# Substitutions in a minibinder against a terminase small subunit

The starting design was a 91-residue minibinder that laid two long helices against a largely helical site on its target, a Caudoviricetes terminase small subunit (possibly one domain of it). All structures and binding outcomes were computed, and none was measured experimentally.

Target sequence: MNTHREDAAFFLERARTNPDTAEALADSTAAVAHATLALVEEQRTANLQAYMADTMAERRNTKGVGAAGLKVIDDWISEKMKEIRERLGMEK

Starting design: MIEKEIAEVLEEIFEVLFELEEINEKLEELYEKWEEISDDDEYDEEEIYEAEDEIMEGFREYRKLAKKLNELIEELLELSEEMKEEIKKAA

In silico complex, binder last:
Amino acid sequence: MNTHREDAAFFLERARTNPDTAEALADSTAAVAHATLALVEEQRTANLQAYMADTMAERRNTKGVGAAGLKVIDDWISEKMKEIRERLGMEK
Amino acid sequence: MIEKEIAEVLEEIFEVLFELEEINEKLEELYEKWEEISDDDEYDEEEIYEAEDEIMEGFREYRKLAKKLNELIEELLELSEEMKEEIKKAA
Repeated sequence: MNTHREDAAFFLERARTNPDTAEALADSTAAVAHATLALVEEQRTANLQAYMADTMAERRNTKGVGAAGLKVIDDWISEKMKEIRERLGMEK
Repeated sequence: MIEKEIAEVLEEIFEVLFELEEINEKLEELYEKWEEISDDDEYDEEEIYEAEDEIMEGFREYRKLAKKLNELIEELLELSEEMKEEIKKAA
């Protein structure tokens, strides 16, 4: 779960309902900051996905590695899946 | 108006983030499928490649939305800087 999305939405809504210009500006600035942090989290997830995709592609092009070699590669892929789950708060 | 534009871009950002969350949920199901196949001592290469193709399609969708998110954040930061400069001029 990306808590920065929730925080950005909270601060945006609070800014929209506050007639005090300075307070609304501060809340809008907080919303922008949290949206930017949400992007950072999504980019980290996408980077892990790209790394995993490269590994899957290399496995297909790497012939003759044998069952032990495939196991090492598959364990690495599974570890990246686990890392993504942990970062997203998906505990399965 | 700057405040209105910022809110509009933020709403687009929230929609993209929601779509990314949906893709992550789909990918979790695909990861589980892949892991079941890979845990078989003599798994079928065709089965594992098909599972990986589904995962890679999800990754392509994710990357497309992440690129859109990055573009929206760049727009948001530009608007935020314009708003800060206007406040400096008023002070």

Along binder helix 1, Leu10 and Phe14 met target Leu12, while Tyr31 and Trp34 met target Met81. Helix 2 ran from target Arg60 past Met56 and Glu42 to Leu25. Each round altered the parent sequence, the best binder up to that point.

## Round 1

Ala7, which grazed target Leu12 and Arg16, was changed to Asp. This binder was predicted to underperform the parent sequence. Asp7 formed a salt bridge with target Arg16, which may not have repaid the cost of placing a charge beside a leucine.

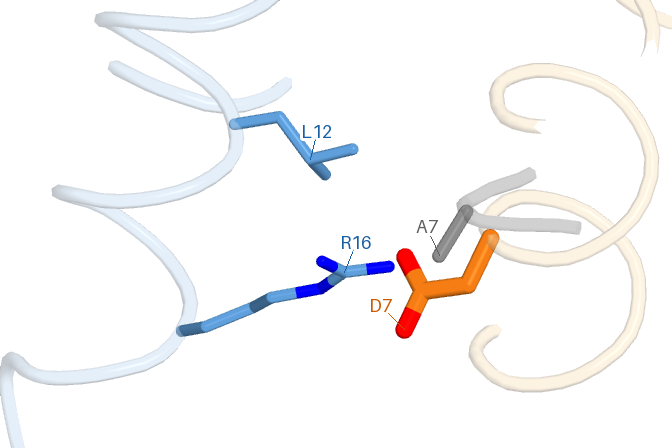
Ala7 (gray) to Asp (orange), with target Leu12 and Arg16 (blue). These views use one predicted model apiece and draw its polar contacts as dashes; a bond that most other predictions lack is treated as absent in the text.

## Round 2

Leu27 to Met was paired with Leu77 to Lys. Leu27 had brushed target Gln49, and Leu77 target Val32 and Thr36. Relative to the parent sequence, the pair weakened the modelled association. Met27 held no steady contact and Lys77 remained marginal, leaving the cause unclear.

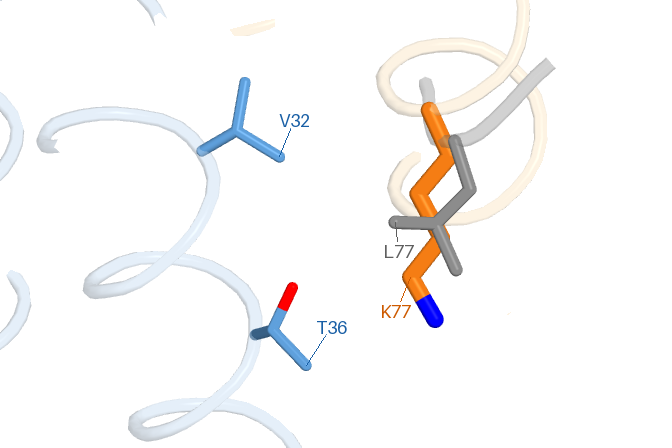
Leu77 to Lys, with target Val32 and Thr36.

## Round 3

Glu32, salt-bridged to target Lys92, became Lys, and Ile55, resting on target Met56, became Gly. Against the parent sequence, predicted binding was far weaker. The binder could not be placed reliably. Charge repulsion or the loss of packing and helix stability with glycine could each have contributed.

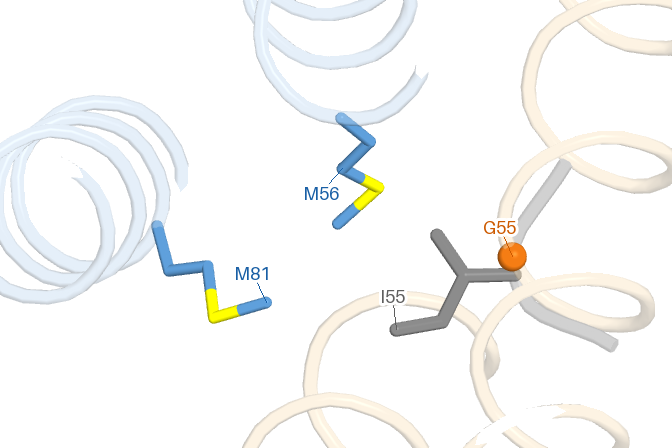
Ile55 to Gly, overlaid on the parent pose, with target Met56 and Met81.

## Round 4

Tyr31, which lay against target Met81, was changed to Phe. With this substitution, binding was expected to be poorer. Phe31 added target Ile84 and Arg85, but binder Glu28 lost its salt bridge to that arginine. Removing the hydroxyl may have disturbed the neighboring polar contacts.

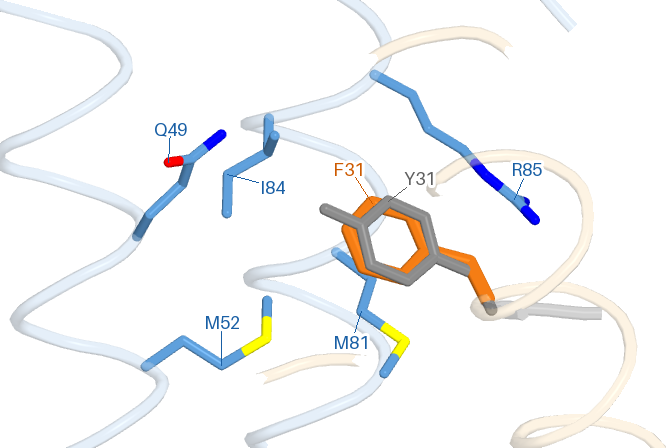
Tyr31 to Phe, with target Met81, Ile84 and Arg85.

## Round 5

Leu10 to Asn accompanied Asn70 to Phe; the original residues touched target Leu12 and Leu39, respectively. The variant was predicted to fall far short of the parent sequence. Both contacts persisted, but binder Glu11 lost its salt bridge to target Arg16, and binder Phe14 left target Ala8 and Leu12. These nearby losses suggested position 10, although the substitutions were not separated.

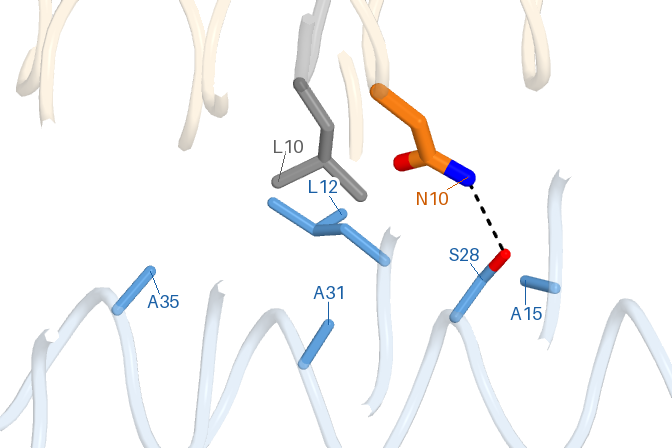
Leu10 to Asn, with target Leu12, Ala31 and Ala35.

## Round 6

Leu20, against target Glu42, became Phe, and Glu28, salt-bridged to target Arg85, became Tyr. Together they weakened the computed association. Phe20 kept its partner, and Tyr28 touched target Arg85 and Met90 without the bridge. Binder Leu17 lost target Glu42. Crowding or the missing charge pair could have been responsible.

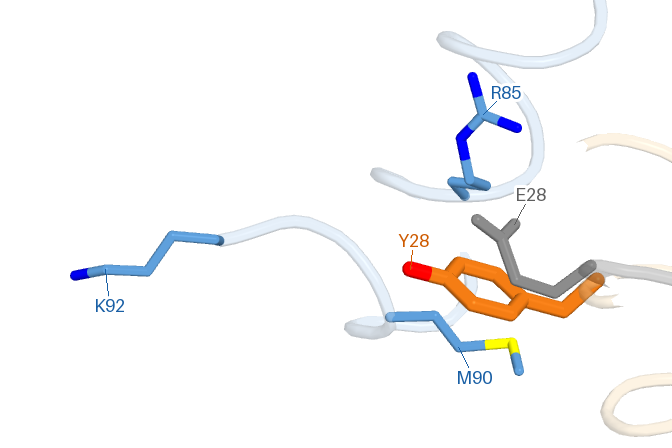
Glu28 to Tyr, with target Arg85, Met90 and Lys92.

## Round 7

Leu10, in contact with target Leu12, was changed to Ile. Predicted binding was far weaker than for the parent sequence. Ile10 retained the contact, but binder Glu11, Phe14 and Leu17 lost links to target Arg16, Ala8 and Ala38, respectively. Branching closer to the backbone probably changed how the helix sat.

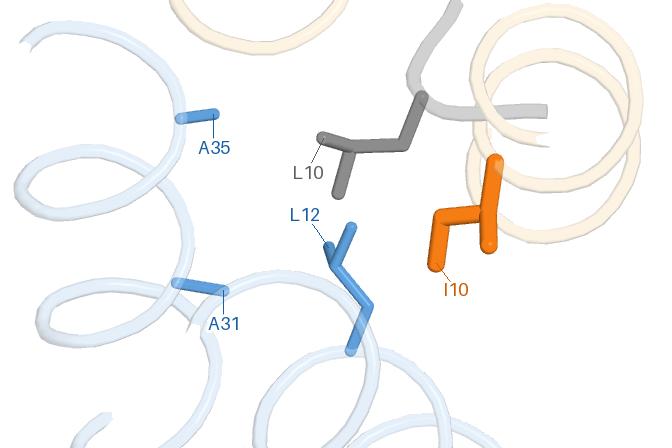
Leu10 to Ile, with target Leu12, Ala31 and Ala35.

## Round 8

Ala66, which had no consistent target contact, was changed to Val. Binding was expected to be better, and the variant became the parent sequence. Val66 reached target Glu42 and Gln43, suggesting that its two extra methyl groups filled a small gap.

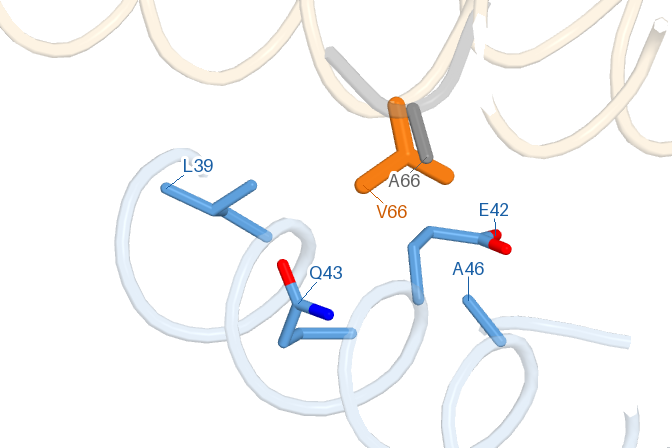
Ala66 to Val, with target Leu39, Glu42, Gln43 and Ala46.

## Round 9

Leu10 to Arg was combined with Trp34 to Phe. Leu10 had met target Leu12, and Trp34 had covered target Asp74, Ile77, Ser78 and Met81. This binder underperformed the parent sequence in predicted binding. Arg10 added target Ala15 and a hydrogen bond to target Ser28, but binder Glu11 again lost its salt bridge. The smaller Phe34 missed target Ser78. Either change may have mattered.

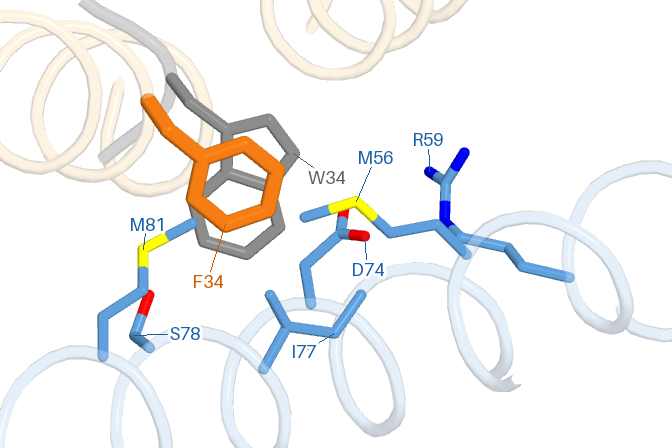
Trp34 to Phe, with target Asp74, Ile77, Ser78 and Met81.

## Round 10

Glu32, now only skimming target Arg85, was changed to Asn. The modelled association was essentially unaltered, and the parent sequence was retained. Asn32 hydrogen-bonded to target Arg85, perhaps gaining little over hydrogen bonds to water.

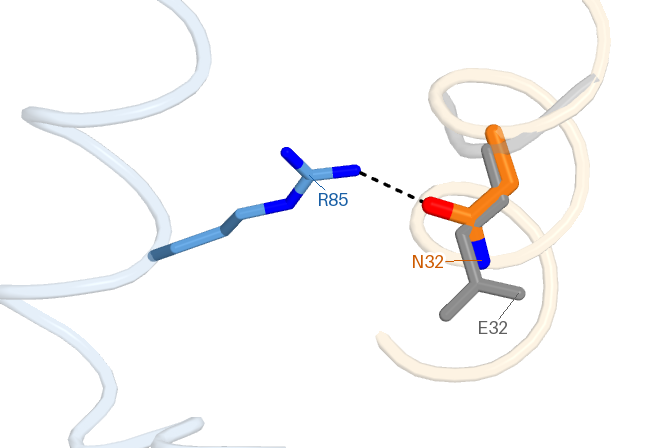
Glu32 to Asn, with target Arg85.

## Round 11

Leu77, lightly touching target Val32 and Thr36, became Gln. Predicted binding was about equivalent, so Leu77 stayed. Gln77 formed a hydrogen bond with target Thr36, but this peripheral position apparently offered little to gain.

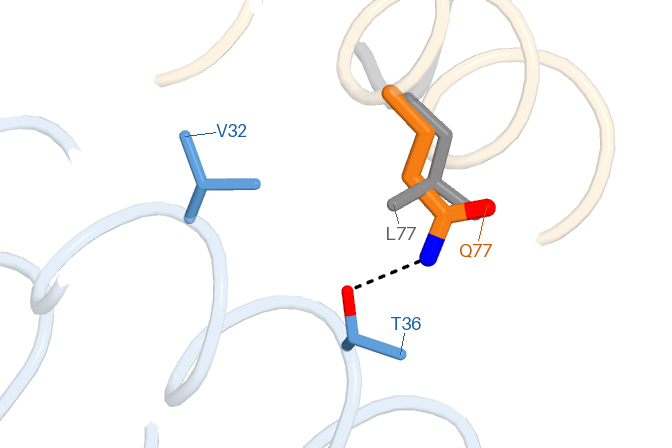
Leu77 to Gln, with target Val32 and Thr36.

## Round 12

Phe59, against target Gln49, Met52 and Ala53, became Met, while Met83, against target Leu25, became Phe. Binding was expected to be comparable, and neither was kept. Met59 lost target Ala53, whereas Phe83 added target Ser28. The effects may have been small or may have cancelled.

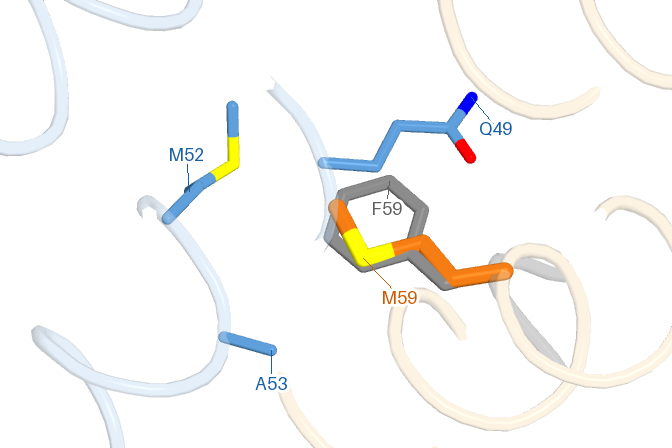
Phe59 to Met, with target Gln49, Met52 and Ala53.

## Round 13

Ser80, then resting on target Val32, was changed to Tyr. The variant roughly matched the parent sequence in predicted binding and was not adopted. Tyr80 added a hydrogen bond to target Thr29, possibly offset by binder Met83 leaving target Leu25.

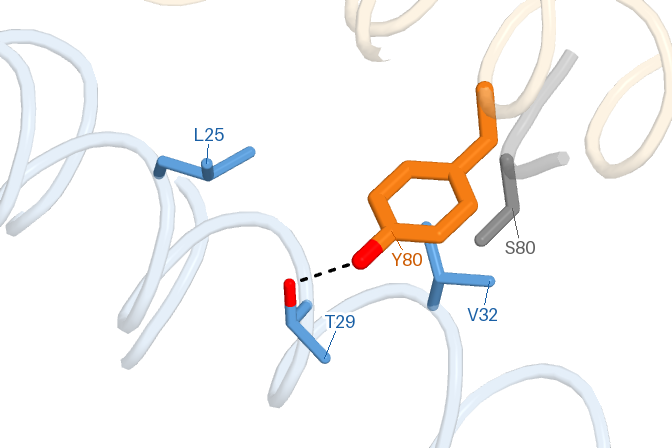
Ser80 to Tyr, with target Leu25, Thr29 and Val32.

## Round 14

Val66, seated against target Glu42 and Gln43, was changed to Arg. This greatly weakened the modelled association. Arg66 made a salt bridge to the former and a hydrogen bond to the latter, but binder Leu17, Glu28 and Met56 each lost an interaction. The long side chain probably overfilled a space suited to valine and shifted the helices.

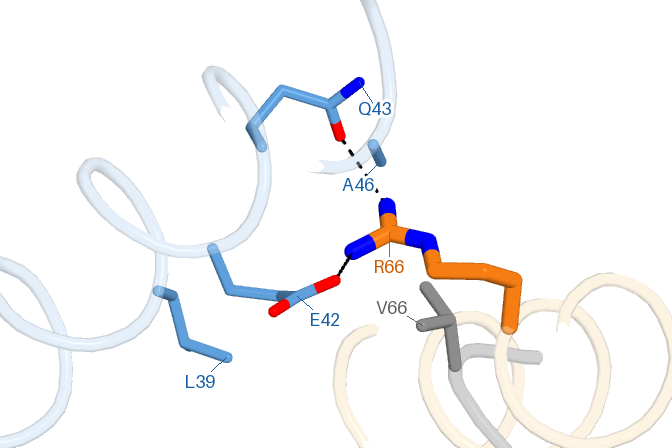
Val66 to Arg, with target Leu39, Glu42, Gln43 and Ala46.

## Round 15

Phe14 and Ile48 were both changed to Leu. Phe14 had covered target Ala8, Ala9 and Leu12, while Ile48 grazed target Arg59 and Asp74. Predicted binding was stronger than for the parent sequence, and both were carried forward. Leu14 met target Arg5 and Ala9, binder Glu21 settled against the same arginine, and Leu48 remained marginal. A smaller residue at 14 may have fitted better, but neither substitution was tested alone.

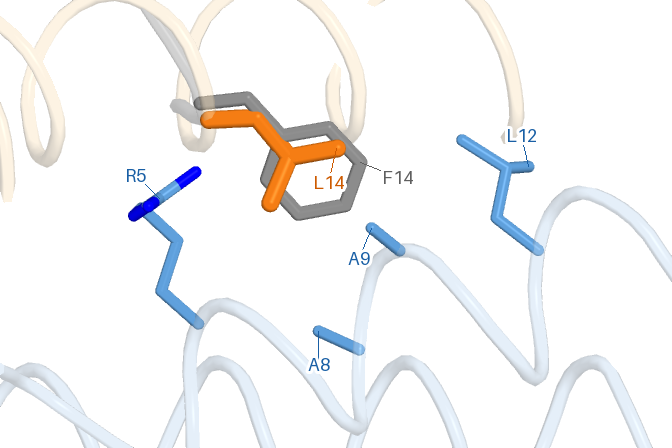
Phe14 to Leu, with target Arg5, Ala8, Ala9 and Leu12.

## Round 16

Ser80 to Asn and Lys84 to Thr replaced two residues that lacked persistent target contacts in this parent sequence. Binding was expected to be comparable, and neither was retained. Asn80 only brushed target Val32 and Thr84 stayed unengaged, which probably explained the indifference.

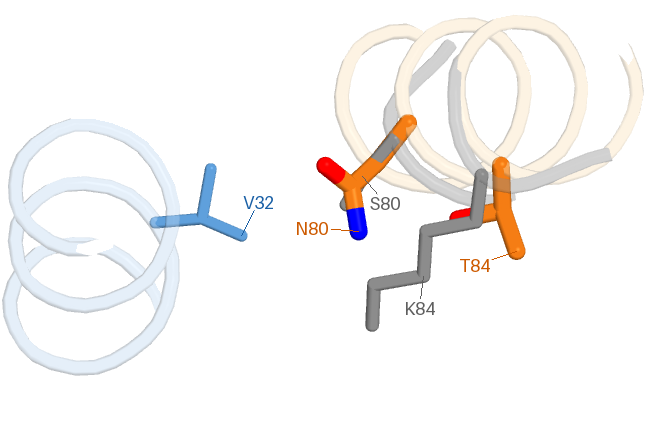
Ser80 to Asn and Lys84 to Thr, with target Val32.

## Round 17

Ser80, still without a steady partner, was changed to Asn alone. This binder was predicted to perform much like the parent sequence, which was kept. Asn80 hydrogen-bonded to target Ser28 and Thr29, but the absence of these bonds in round 16 suggested that they were easily broken.

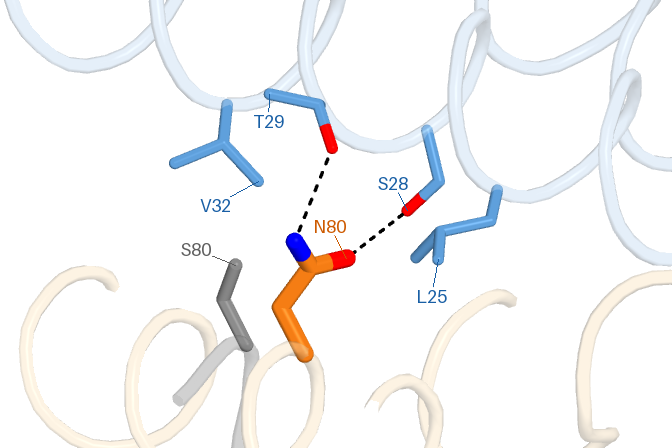
Ser80 to Asn, with target Leu25, Ser28, Thr29 and Val32.

## Round 18

Leu20, which lay against target Glu42, became Ile. Relative to the parent sequence, this weakened the computed association. Ile20 kept the contact, but binder Leu17 lost its own with that glutamate, as in round 6. Leucine's shape may have let both residues fit together.

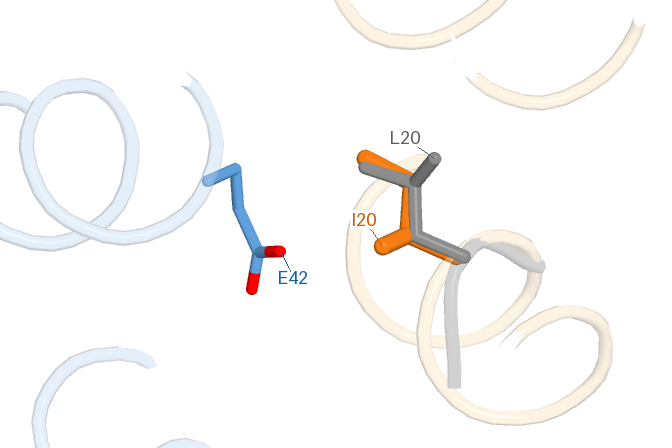
Leu20 to Ile, with target Glu42.

## Round 19

Tyr31 to Phe was paired with Asn70 to Lys. Tyr31 had touched target Met52, Met81 and Ile84, and Asn70 target Leu39. Predicted binding was weaker than for the parent sequence. Both positions kept their partners, so the contacts offered no explanation, although Phe31 alone had been unfavorable in round 4.

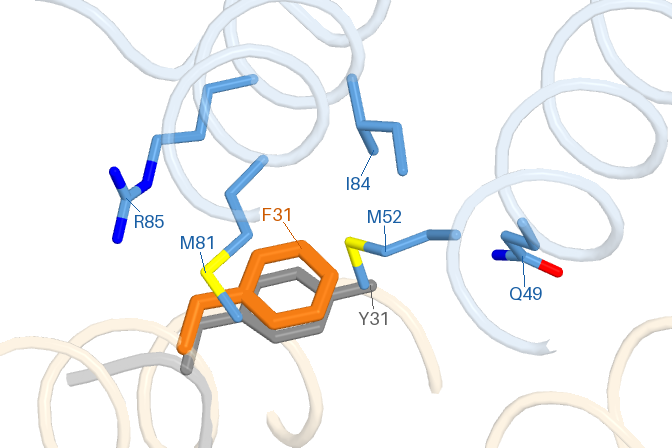
Tyr31 to Phe, with target Met52, Met81 and Ile84.

## Final design and target preferences

The best design carried Ala66 to Val, Phe14 to Leu and Ile48 to Leu. It was predicted to bind far better than the starting design, with a confidently modelled interface.

Final design: MIEKEIAEVLEEILEVLFELEEINEKLEELYEKWEEISDDDEYDEEELYEAEDEIMEGFREYRKLVKKLNELIEELLELSEEMKEEIKKAA

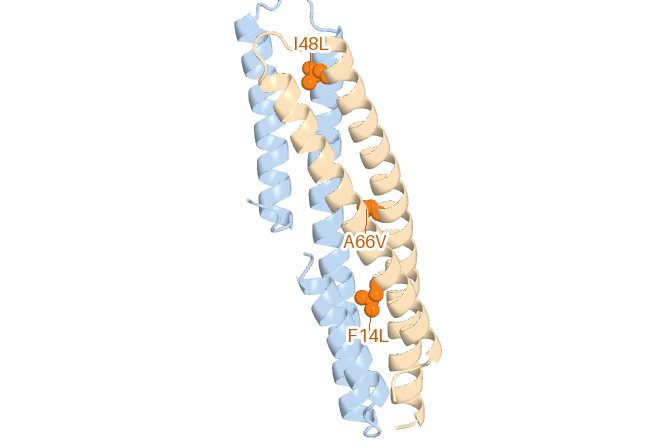
The final complex, with the target pale blue, the binder pale orange and the substituted side chains as orange spheres.

The predictions favored closely fitted nonpolar side chains on the binder: leucine at 10 against target Leu12, and leucine at 20 and valine at 66 around target Glu42. Leucines at 14 and 48 were favored as a pair. Binder Tyr31 and Trp34 covered target Met81, while Ile55, Phe59 and the untested Tyr62 lined the target helix from Glu42 to Met56. Acidic binder residues at 11, 21, 28, 35, 52 and 53 paired with target Arg16, Arg5, Arg85 and Arg60, though none was varied alone.

The predictions disfavored isoleucine at 10 or 20, arginine at 66, aspartate at 7, phenylalanine at 31, and lysine at 32 combined with glycine at 55. Extra hydrogen bonds from positions 32, 77 and 80 brought no clear predicted gain.